The target is an Hpt domain-containing protein from Eubacteriales incertae sedis.

Target sequence: MEMKTALALGKAGVDTEAALRRLGGNTMLYEKVLIKFLDDQSFSEIGPALEQDDFETALKAAHTLKGVSANLGMNRLADACARIVSQIRAEKTEEAKTAYPELADAYNAVCAVLADEKADE

Starting nanobody (both chains are numbered sequentially): QVQLQESGGGLVQAGGSLRLSCAASGRDSGDSMMGWYRQAPGKERELVATIISKSFAVYADSVRGRFTIARDNAKNTVYLQMNSLNPEDTAVYYCNANVVDDDKDSPDEYWGQGTQVTVSS

Backbone model:
């Protein structure tokens, strides 16, 4: 992984060192898994579910995204997912809607870096 | 809190196939990162394949096209289908899981005891 890419991921809230350790130090595999993250469907389900007051769907999607993002070192995104999960479970559903923009911002920040990386293959 | 039990190892001739299983018990690991490492005599342990959540699979270059990782969430079990085996695949294969509990922000790491795969020429 190039230093430029690692720095951009760090600015997007990704702890690349921790995630790389979980992948046995295999940088090429970590890069492949990061590119495959662009195909994850969990994020796209969260916003619409919250808008429709479908909190069961929103909870499941946010919980899945939390697990994926935490394992990939996407700490900002994982924290935002955890907040929404916690708020829905506590029946603080309006607060979960208010917290959604940060989740979207964290997701978009990571995906912007990953989209640039995929194009430079 | 999570226990991993591997099975399916054994002795097989070159060109043959084996399927490894890793059953997770304890907590639900459906959104965890699970995978397989291997360690051959005199070599360092290396990541073979990993699957994150329900659908992201990546493979080490040495096994790509020959090995397939799959997840059965209903059985909380991960499989490694190993085809076209050659003597260089001889190793102890270890199941690994990185699980994010609902009340935690970072994954906890778990390992199985390993299963021997021996490929004769």
């Amino acid at each position: 992984m190039e230093m430029k890419t690692a720095l951009a991921l760090g600015k997007a809230g990704v702890d690349t060192e921790a995630a790389l350790r979980r992948l046995g130090g295999n940088t090429m595999l970590y890069e492949k898994v990061l590119i495959k993250f662009l195909d994850d469907q969990s994020f796209s389900e969260i916003g619409p579910a919250l808008e429709q007051d479908d909190f069961e769907t929103a909870l499941k999607a946010a919980h899945t995204l939390k697990g994926v993002s935490a394992n990939l070192g996407m700490n900002r995104l994982a924290d935002a997912c955890a907040r929404i999960v916690s708020q829905i479970r506590a029946e603080k559903t309006e607060e979960a809607k208010t917290a959604y923009p940060e989740l979207a911002d964290a997701y978009n920040a990571v995906c912007a870096v990953l989209a640039d990386e995929k194009a430079d293959e | 809190q999570v226990q991993l039990q591997e099975s399916g190892g054994g002795l097989v001739q070159a060109g043959g196939s084996l399927r490894l299983s890793c059953a997770a018990s304890g907590r639900d690991s459906g959104d965890s990162m699970m995978g397989w490492y291997r360690q051959a005599p005199g070599k360092e342990r290396e990541l073979v394949a990993t699957i994150i959540s329900k659908s992201f699979a990546v493979y080490a270059d040495s096994v790509r096209g020959r090995f397939t990782i799959a997840r059965d969430n209903a059985k909380n079990t991960v499989y490694l289908q190993m085809n076209s085996l050659n003597p260089e695949d001889t190793a102890v294969y270890y199941c690994n899981a990185n699980v994010v509990d609902d009340d935690k922000d970072s994954p906890d790491e778990y390992w199985g005891q390993g299963t021997q795969v021996t490929v004769s020429s």

All structures and binding outcomes here are computed predictions, and none has been measured in an assay.

With A57G in CDR2 and K104A in CDR3, the first candidate is predicted to match the starting design, which remains the template for further edits. The binder's A57 only grazes the target's K36, and glycine makes no lasting contact. K104 forms a backbone hydrogen bond to the target's K66, which alanine merely brushes. Elsewhere, the binder's D31 gains a hydrogen bond to T64 and its F56 leaves F37, so small gains and losses may cancel.

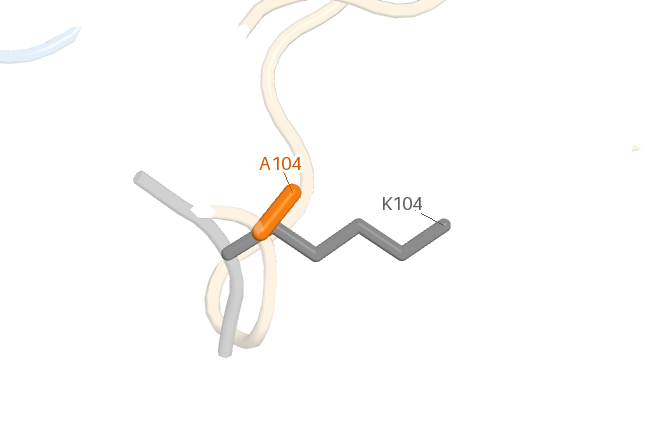
K104A, with no target residue near enough to draw, in the close-up colours of gray for the old side chain, orange for the new and blue for any target residues. Here and below, any dashes link polar atoms that lie close in one sampled model; a bond that most other predictions lack is treated as absent in the text.

For this binder, T50N in CDR2 with N96D in CDR3 is predicted to hinder binding severely. Position 50 rests against the target's L23 as either residue, and position 96 has no stable contact. The binder's Y37, however, loses its hold on G24, and its I52 leaves L72. A polar amide may suit the leucine surface poorly, or the new charge may unsettle the nanobody.

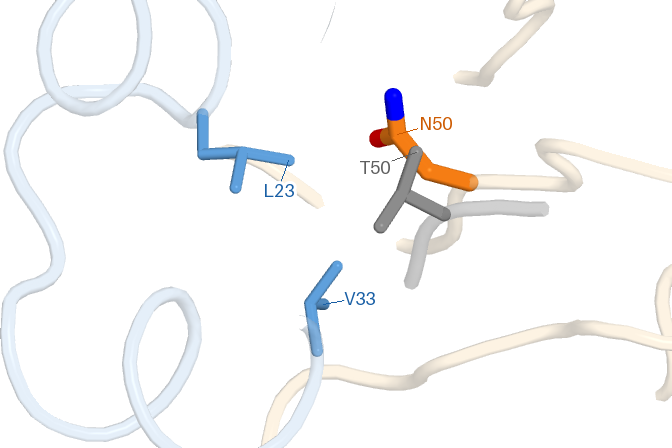
T50N with the target's L23 and V33.

The next candidate carries V58A in CDR2 and D105T in CDR3, and the prediction is improved binding. It becomes the template. Alanine keeps contact with the target's L29 while giving up the valine's contacts with K32, V33 and K36. The binder's D105 sits near the like charge of the target's D79, whereas threonine hydrogen-bonds to D79 and lies against A78. Replacing repulsion with a hydrogen bond is a plausible source of the gain, although the smaller residue at 58 may also contribute.

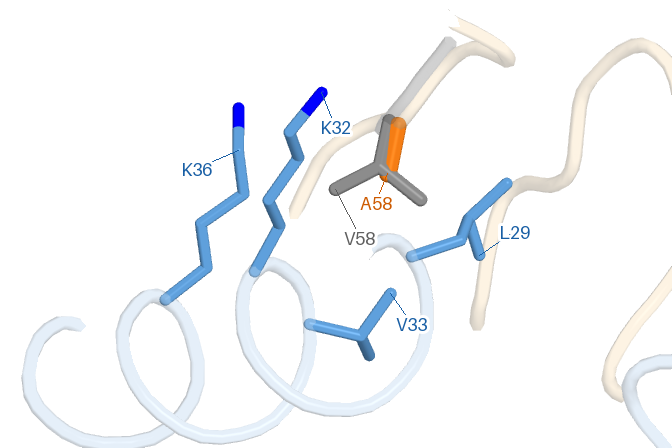
V58A with the target's L29, K32, V33 and K36.

For S53N in CDR2 with P107Y in CDR3, the computed verdict is a greatly impaired binder. Position 53 stays marginal to the target's T64 and V68. The binder's P107 nestles against R22, A70 and N71, while tyrosine loses N71 and adds a hydrogen bond to the A70 backbone. Hydrogen bonds from the binder's N98, K104 and T105 also vanish, suggesting that the large ring displaces CDR3.

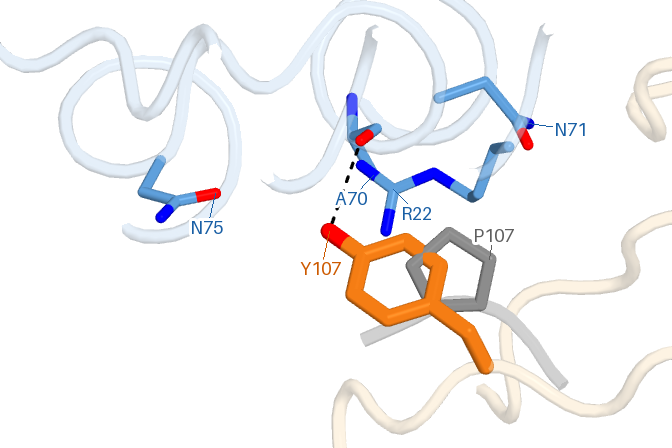
P107Y with the target's R22, A70, N71 and N75.

D31Y in CDR1 and A57E in CDR2 give no appreciable change in predicted binding. Tyrosine gives up the aspartate's hydrogen bond to the target's H63 and finds no steady partner, and the binder's N98 loses its backbone bond to N71. Position 57 bonds to the target's K36 through the backbone both before and after the edit. The H63 bond appears dispensable in this setting.

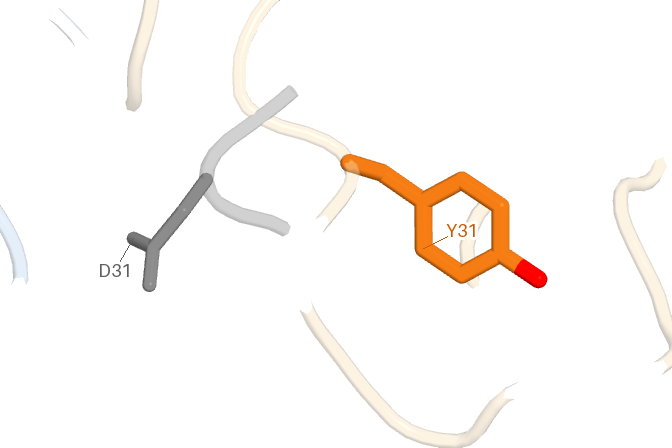
D31Y, with the old binder laid onto the new pose and no target residue near enough to draw.

With S53P in CDR2 and D101N in CDR3, the binder is expected to underperform the template. Proline settles against the target's V68, which serine only skims, and the binder's K54 gains contact with T64. Position 101 keeps its backbone hydrogen bond to K66. The contacts do not explain the decline, though proline could strain the loop, and asparagine removes a negative charge near a target lysine.

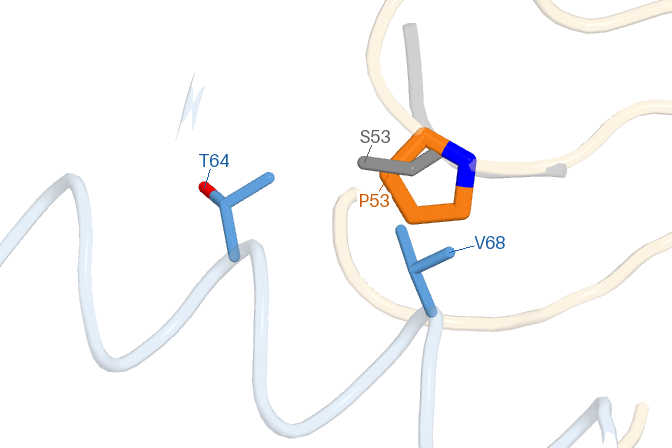
S53P with the target's T64 and V68.

Pairing A57E with P107M hinders predicted binding by a wide margin. Position 57 slips from its backbone bond with the target's K36, and methionine retains R22 and N71 but not A70. The binder also loses the N98 bond to N71 and the D102 salt bridge to R89. Since A57E was tolerated in another pairing, the likelier cause is the replacement of a compact, rigid proline with a long, flexible chain.

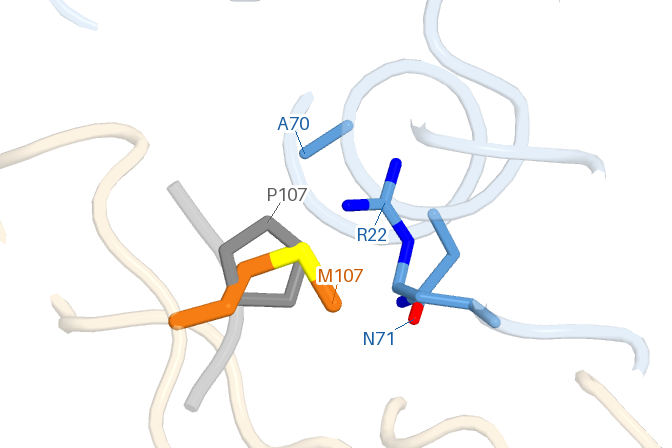
P107M with the target's R22, A70 and N71.

For S55G in CDR2 together with P107S, the model calls binding much weaker than the template's. Position 55 goes from no stable contact to a glancing one with the target's K36. Serine at 107 hydrogen-bonds to R22 but abandons the proline's packing, and the binder's Y37 and T50 lose G24 and L23 respectively. A polar link seems a poor substitute for a close fit, though both edits could also loosen their loops.

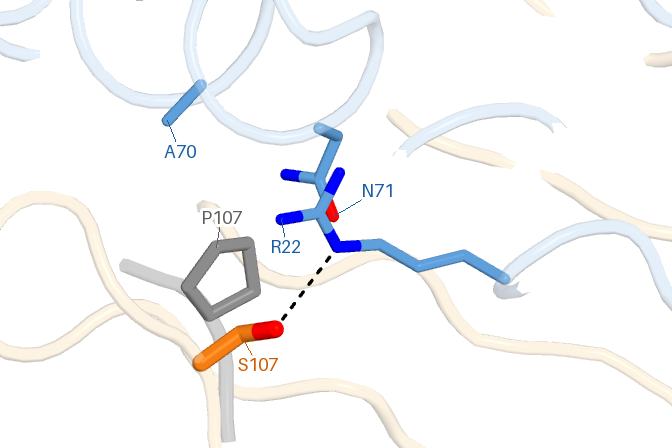
P107S with the target's R22, A70 and N71.

The candidate bearing D31N and T105I is judged an equivalent binder in the prediction. Asparagine keeps a hydrogen bond to the target's H63, adds one to its backbone, and lies against H63 and G67. Isoleucine trades the threonine's bond to D79 for packing on N75, A78 and D79, while the binder's N98 loses its bond to N71. Being uncharged may matter more at 105 than donating a hydrogen bond.

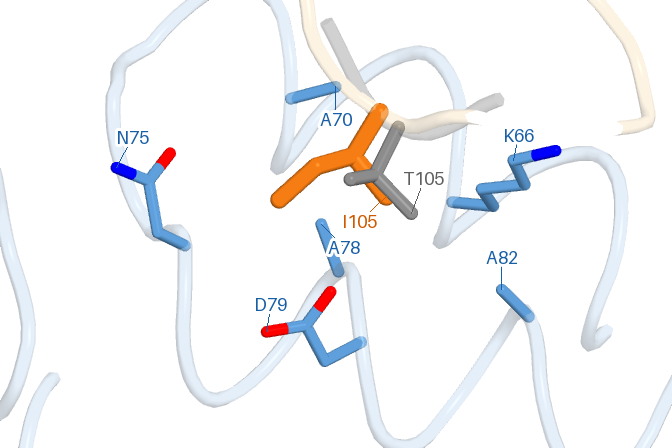
T105I with the target's K66, A70, N75, A78, D79 and A82.

Y59F in CDR2 and P107R yield a far worse predicted binder. Position 59 is peripheral, brushing the target's L29 and K32 as tyrosine and only L29 as phenylalanine. Arginine at 107 bonds to the A70 backbone but brings a positive charge beside the target's R22. The binder's Y37 and T50 again lose G24 and L23. Repulsion and bulk at 107 are reasonable suspects.

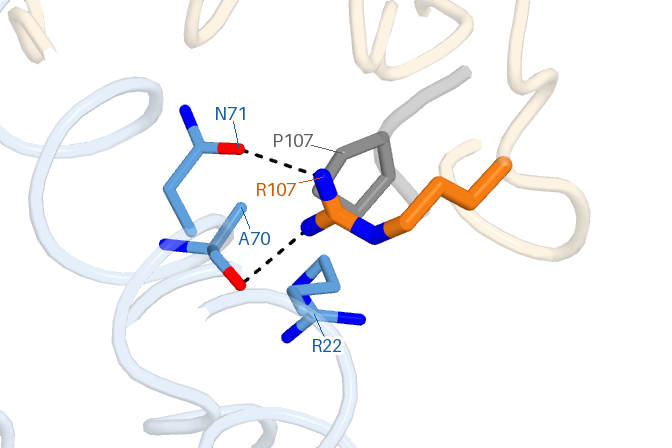
P107R with the target's R22, A70 and N71.

With M33N in CDR1 and S55Y in CDR2, the binder appears in the model to fall well short of the template. Its M33 spans the target's R22, L23 and N71, whereas the shorter, polar asparagine reaches only N71. The binder's I52 shifts from L72 to V33, and N98 loses its bond to N71. Tyrosine at 55 gains a hydrogen bond to the target's D40, which probably cannot make up for the lost packing.

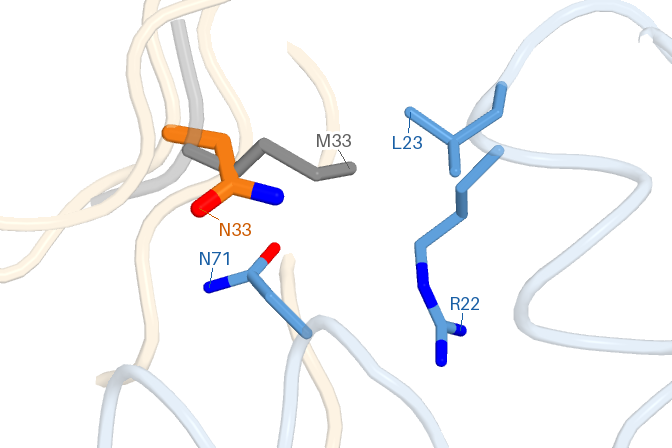
M33N with the target's R22, L23 and N71.

For this binder, F56I in CDR2 with K104S is predicted to help binding, and both edits pass into the template. Isoleucine keeps the phenylalanine's contacts with the target's K36 and F37 and adds V33, so a branched aliphatic chain may fit this helix face better than a flat ring. Serine preserves the backbone bond to K66 while removing a positive charge near that lysine. Either edit could account for the gain.

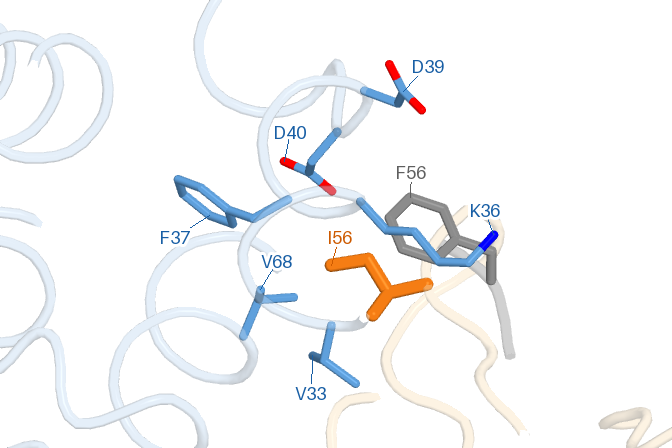
F56I with the target's V33, K36, F37, D39, D40 and V68.

When M33F and T50P are introduced, the computed call is weakened binding. Phenylalanine keeps the target's L23 and N71 but loses R22, as asparagine did. Proline at 50 touches L29 as well as L23. Meanwhile the binder's I56 moves from V33 toward D40, A58 leaves L29, and P107 leaves A70. Two rigid residues may adapt less well to this surface than the pair they replace.

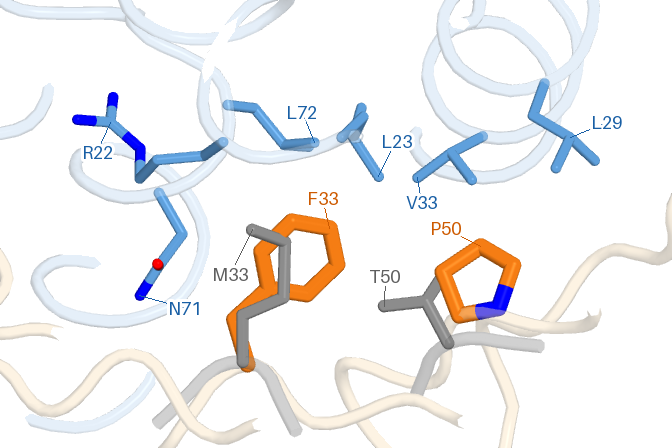
M33F and T50P with the target's R22, L23, L29, V33, N71 and L72.

The predicted verdict on S55V and Y59S, both in CDR2, is an improved binder, and this candidate becomes the template. Valine rests against the target's D39, where serine only skirts D39 and D40. Position 59 keeps a backbone bond to K32 without its aromatic ring, and the binder's A58 moves from L29 to K32. Together the edits may seat CDR2 more closely along the target.

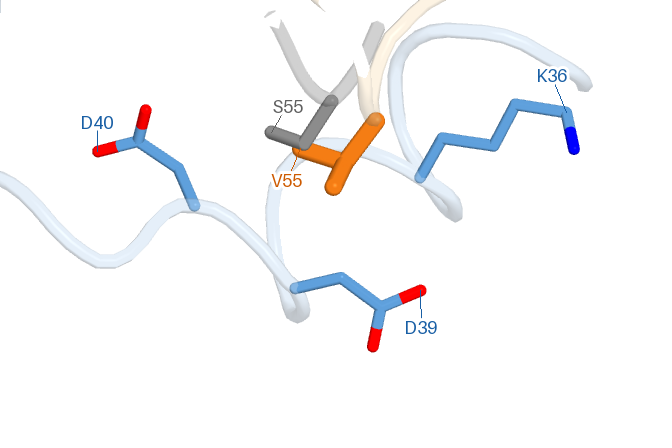
S55V with the target's K36, D39 and D40.

V55P with V100Y in CDR3 makes a worse binder by prediction. Proline retains the contact with the target's D39. Valine at 100 touches only A70, while tyrosine also reaches N71 and hydrogen-bonds to R22 and the A70 backbone. Yet the binder's Y37 loses its bond to the R22 backbone, and N98 loses both R22 and N71. The ring seems to win contacts at its neighbours' expense, though proline may carry its own cost.

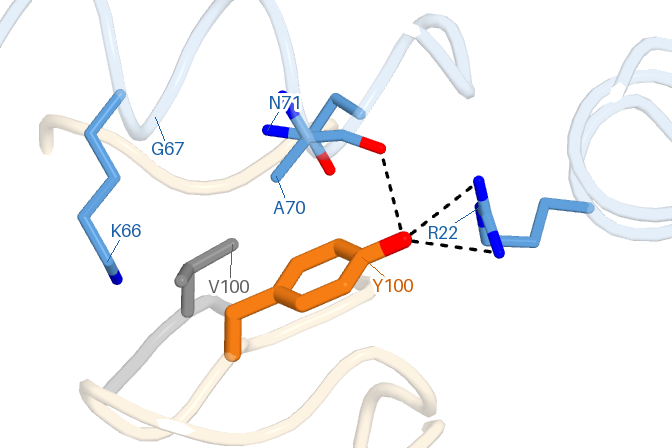
V100Y with the target's R22, K66, G67, A70 and N71.

With V55R and P107I, the binder is expected to perform about as well as the template, which is retained. Arginine lies against the target's D39 and Q41. Isoleucine holds R22 and N71 as proline does and also touches A70, while the binder's D102 and D103 gain interactions with R89. Unlike the other replacements at 107, isoleucine is both compact and nonpolar, which may explain why it is tolerated.

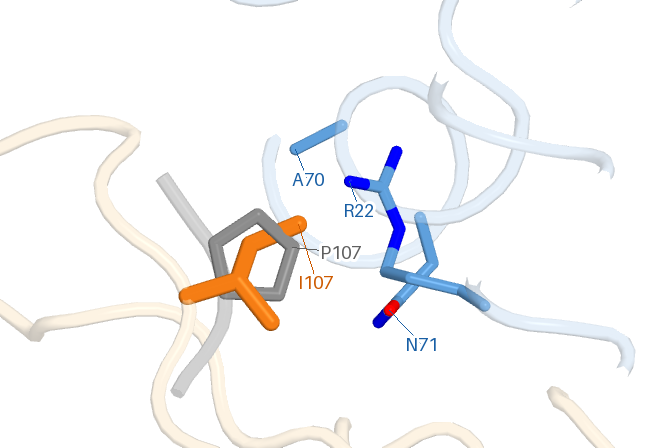
P107I with the target's R22, A70 and N71.

The best design overall carries S55V, F56I, V58A, Y59S, K104S and D105T. It is predicted to bind far better than the starting nanobody, with a confidently modelled interface.

Final sequence: QVQLQESGGGLVQAGGSLRLSCAASGRDSGDSMMGWYRQAPGKERELVATIISKVIAASADSVRGRFTIARDNAKNTVYLQMNSLNPEDTAVYYCNANVVDDDSTSPDEYWGQGTQVTVSS

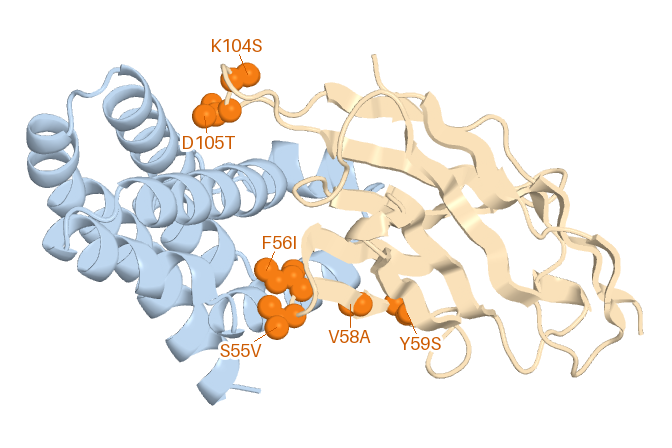
The final complex, with the target pale blue, the binder pale orange and the side chains that differ from the start as orange spheres.

Because the edits came in pairs, preferences at single positions remain inferences. Around the target's R22, L23, G24, A70 and N71, the predictions favor keeping the binder's original fit: flexible, nonpolar methionine at 33, tyrosine at 37 bonding to the target backbone, leucine at 47, threonine at 50, asparagine at 98, valine at 100, and proline or perhaps isoleucine at 107.

Along the target's K32 to D39, they favor branched aliphatic residues at binder positions 55 and 56 and small ones at 58 and 59, with I52 covering the target's V68 and L72 and D61 pairing with K32. In CDR3, they favor backbone hydrogen bonds to the target's K66, an aspartate at 102 to meet R89, serine at 104, and an uncharged residue at 105 beside the target's D79. Binder positions 31 and 57 appear more forgiving.

The predictions weigh against like charges facing the target's R22 or D79, long, aromatic or polar residues at 107, and replacement of the methionine at 33. They also discourage a large side chain whose new hydrogen bonds come at the cost of its neighbours' contacts.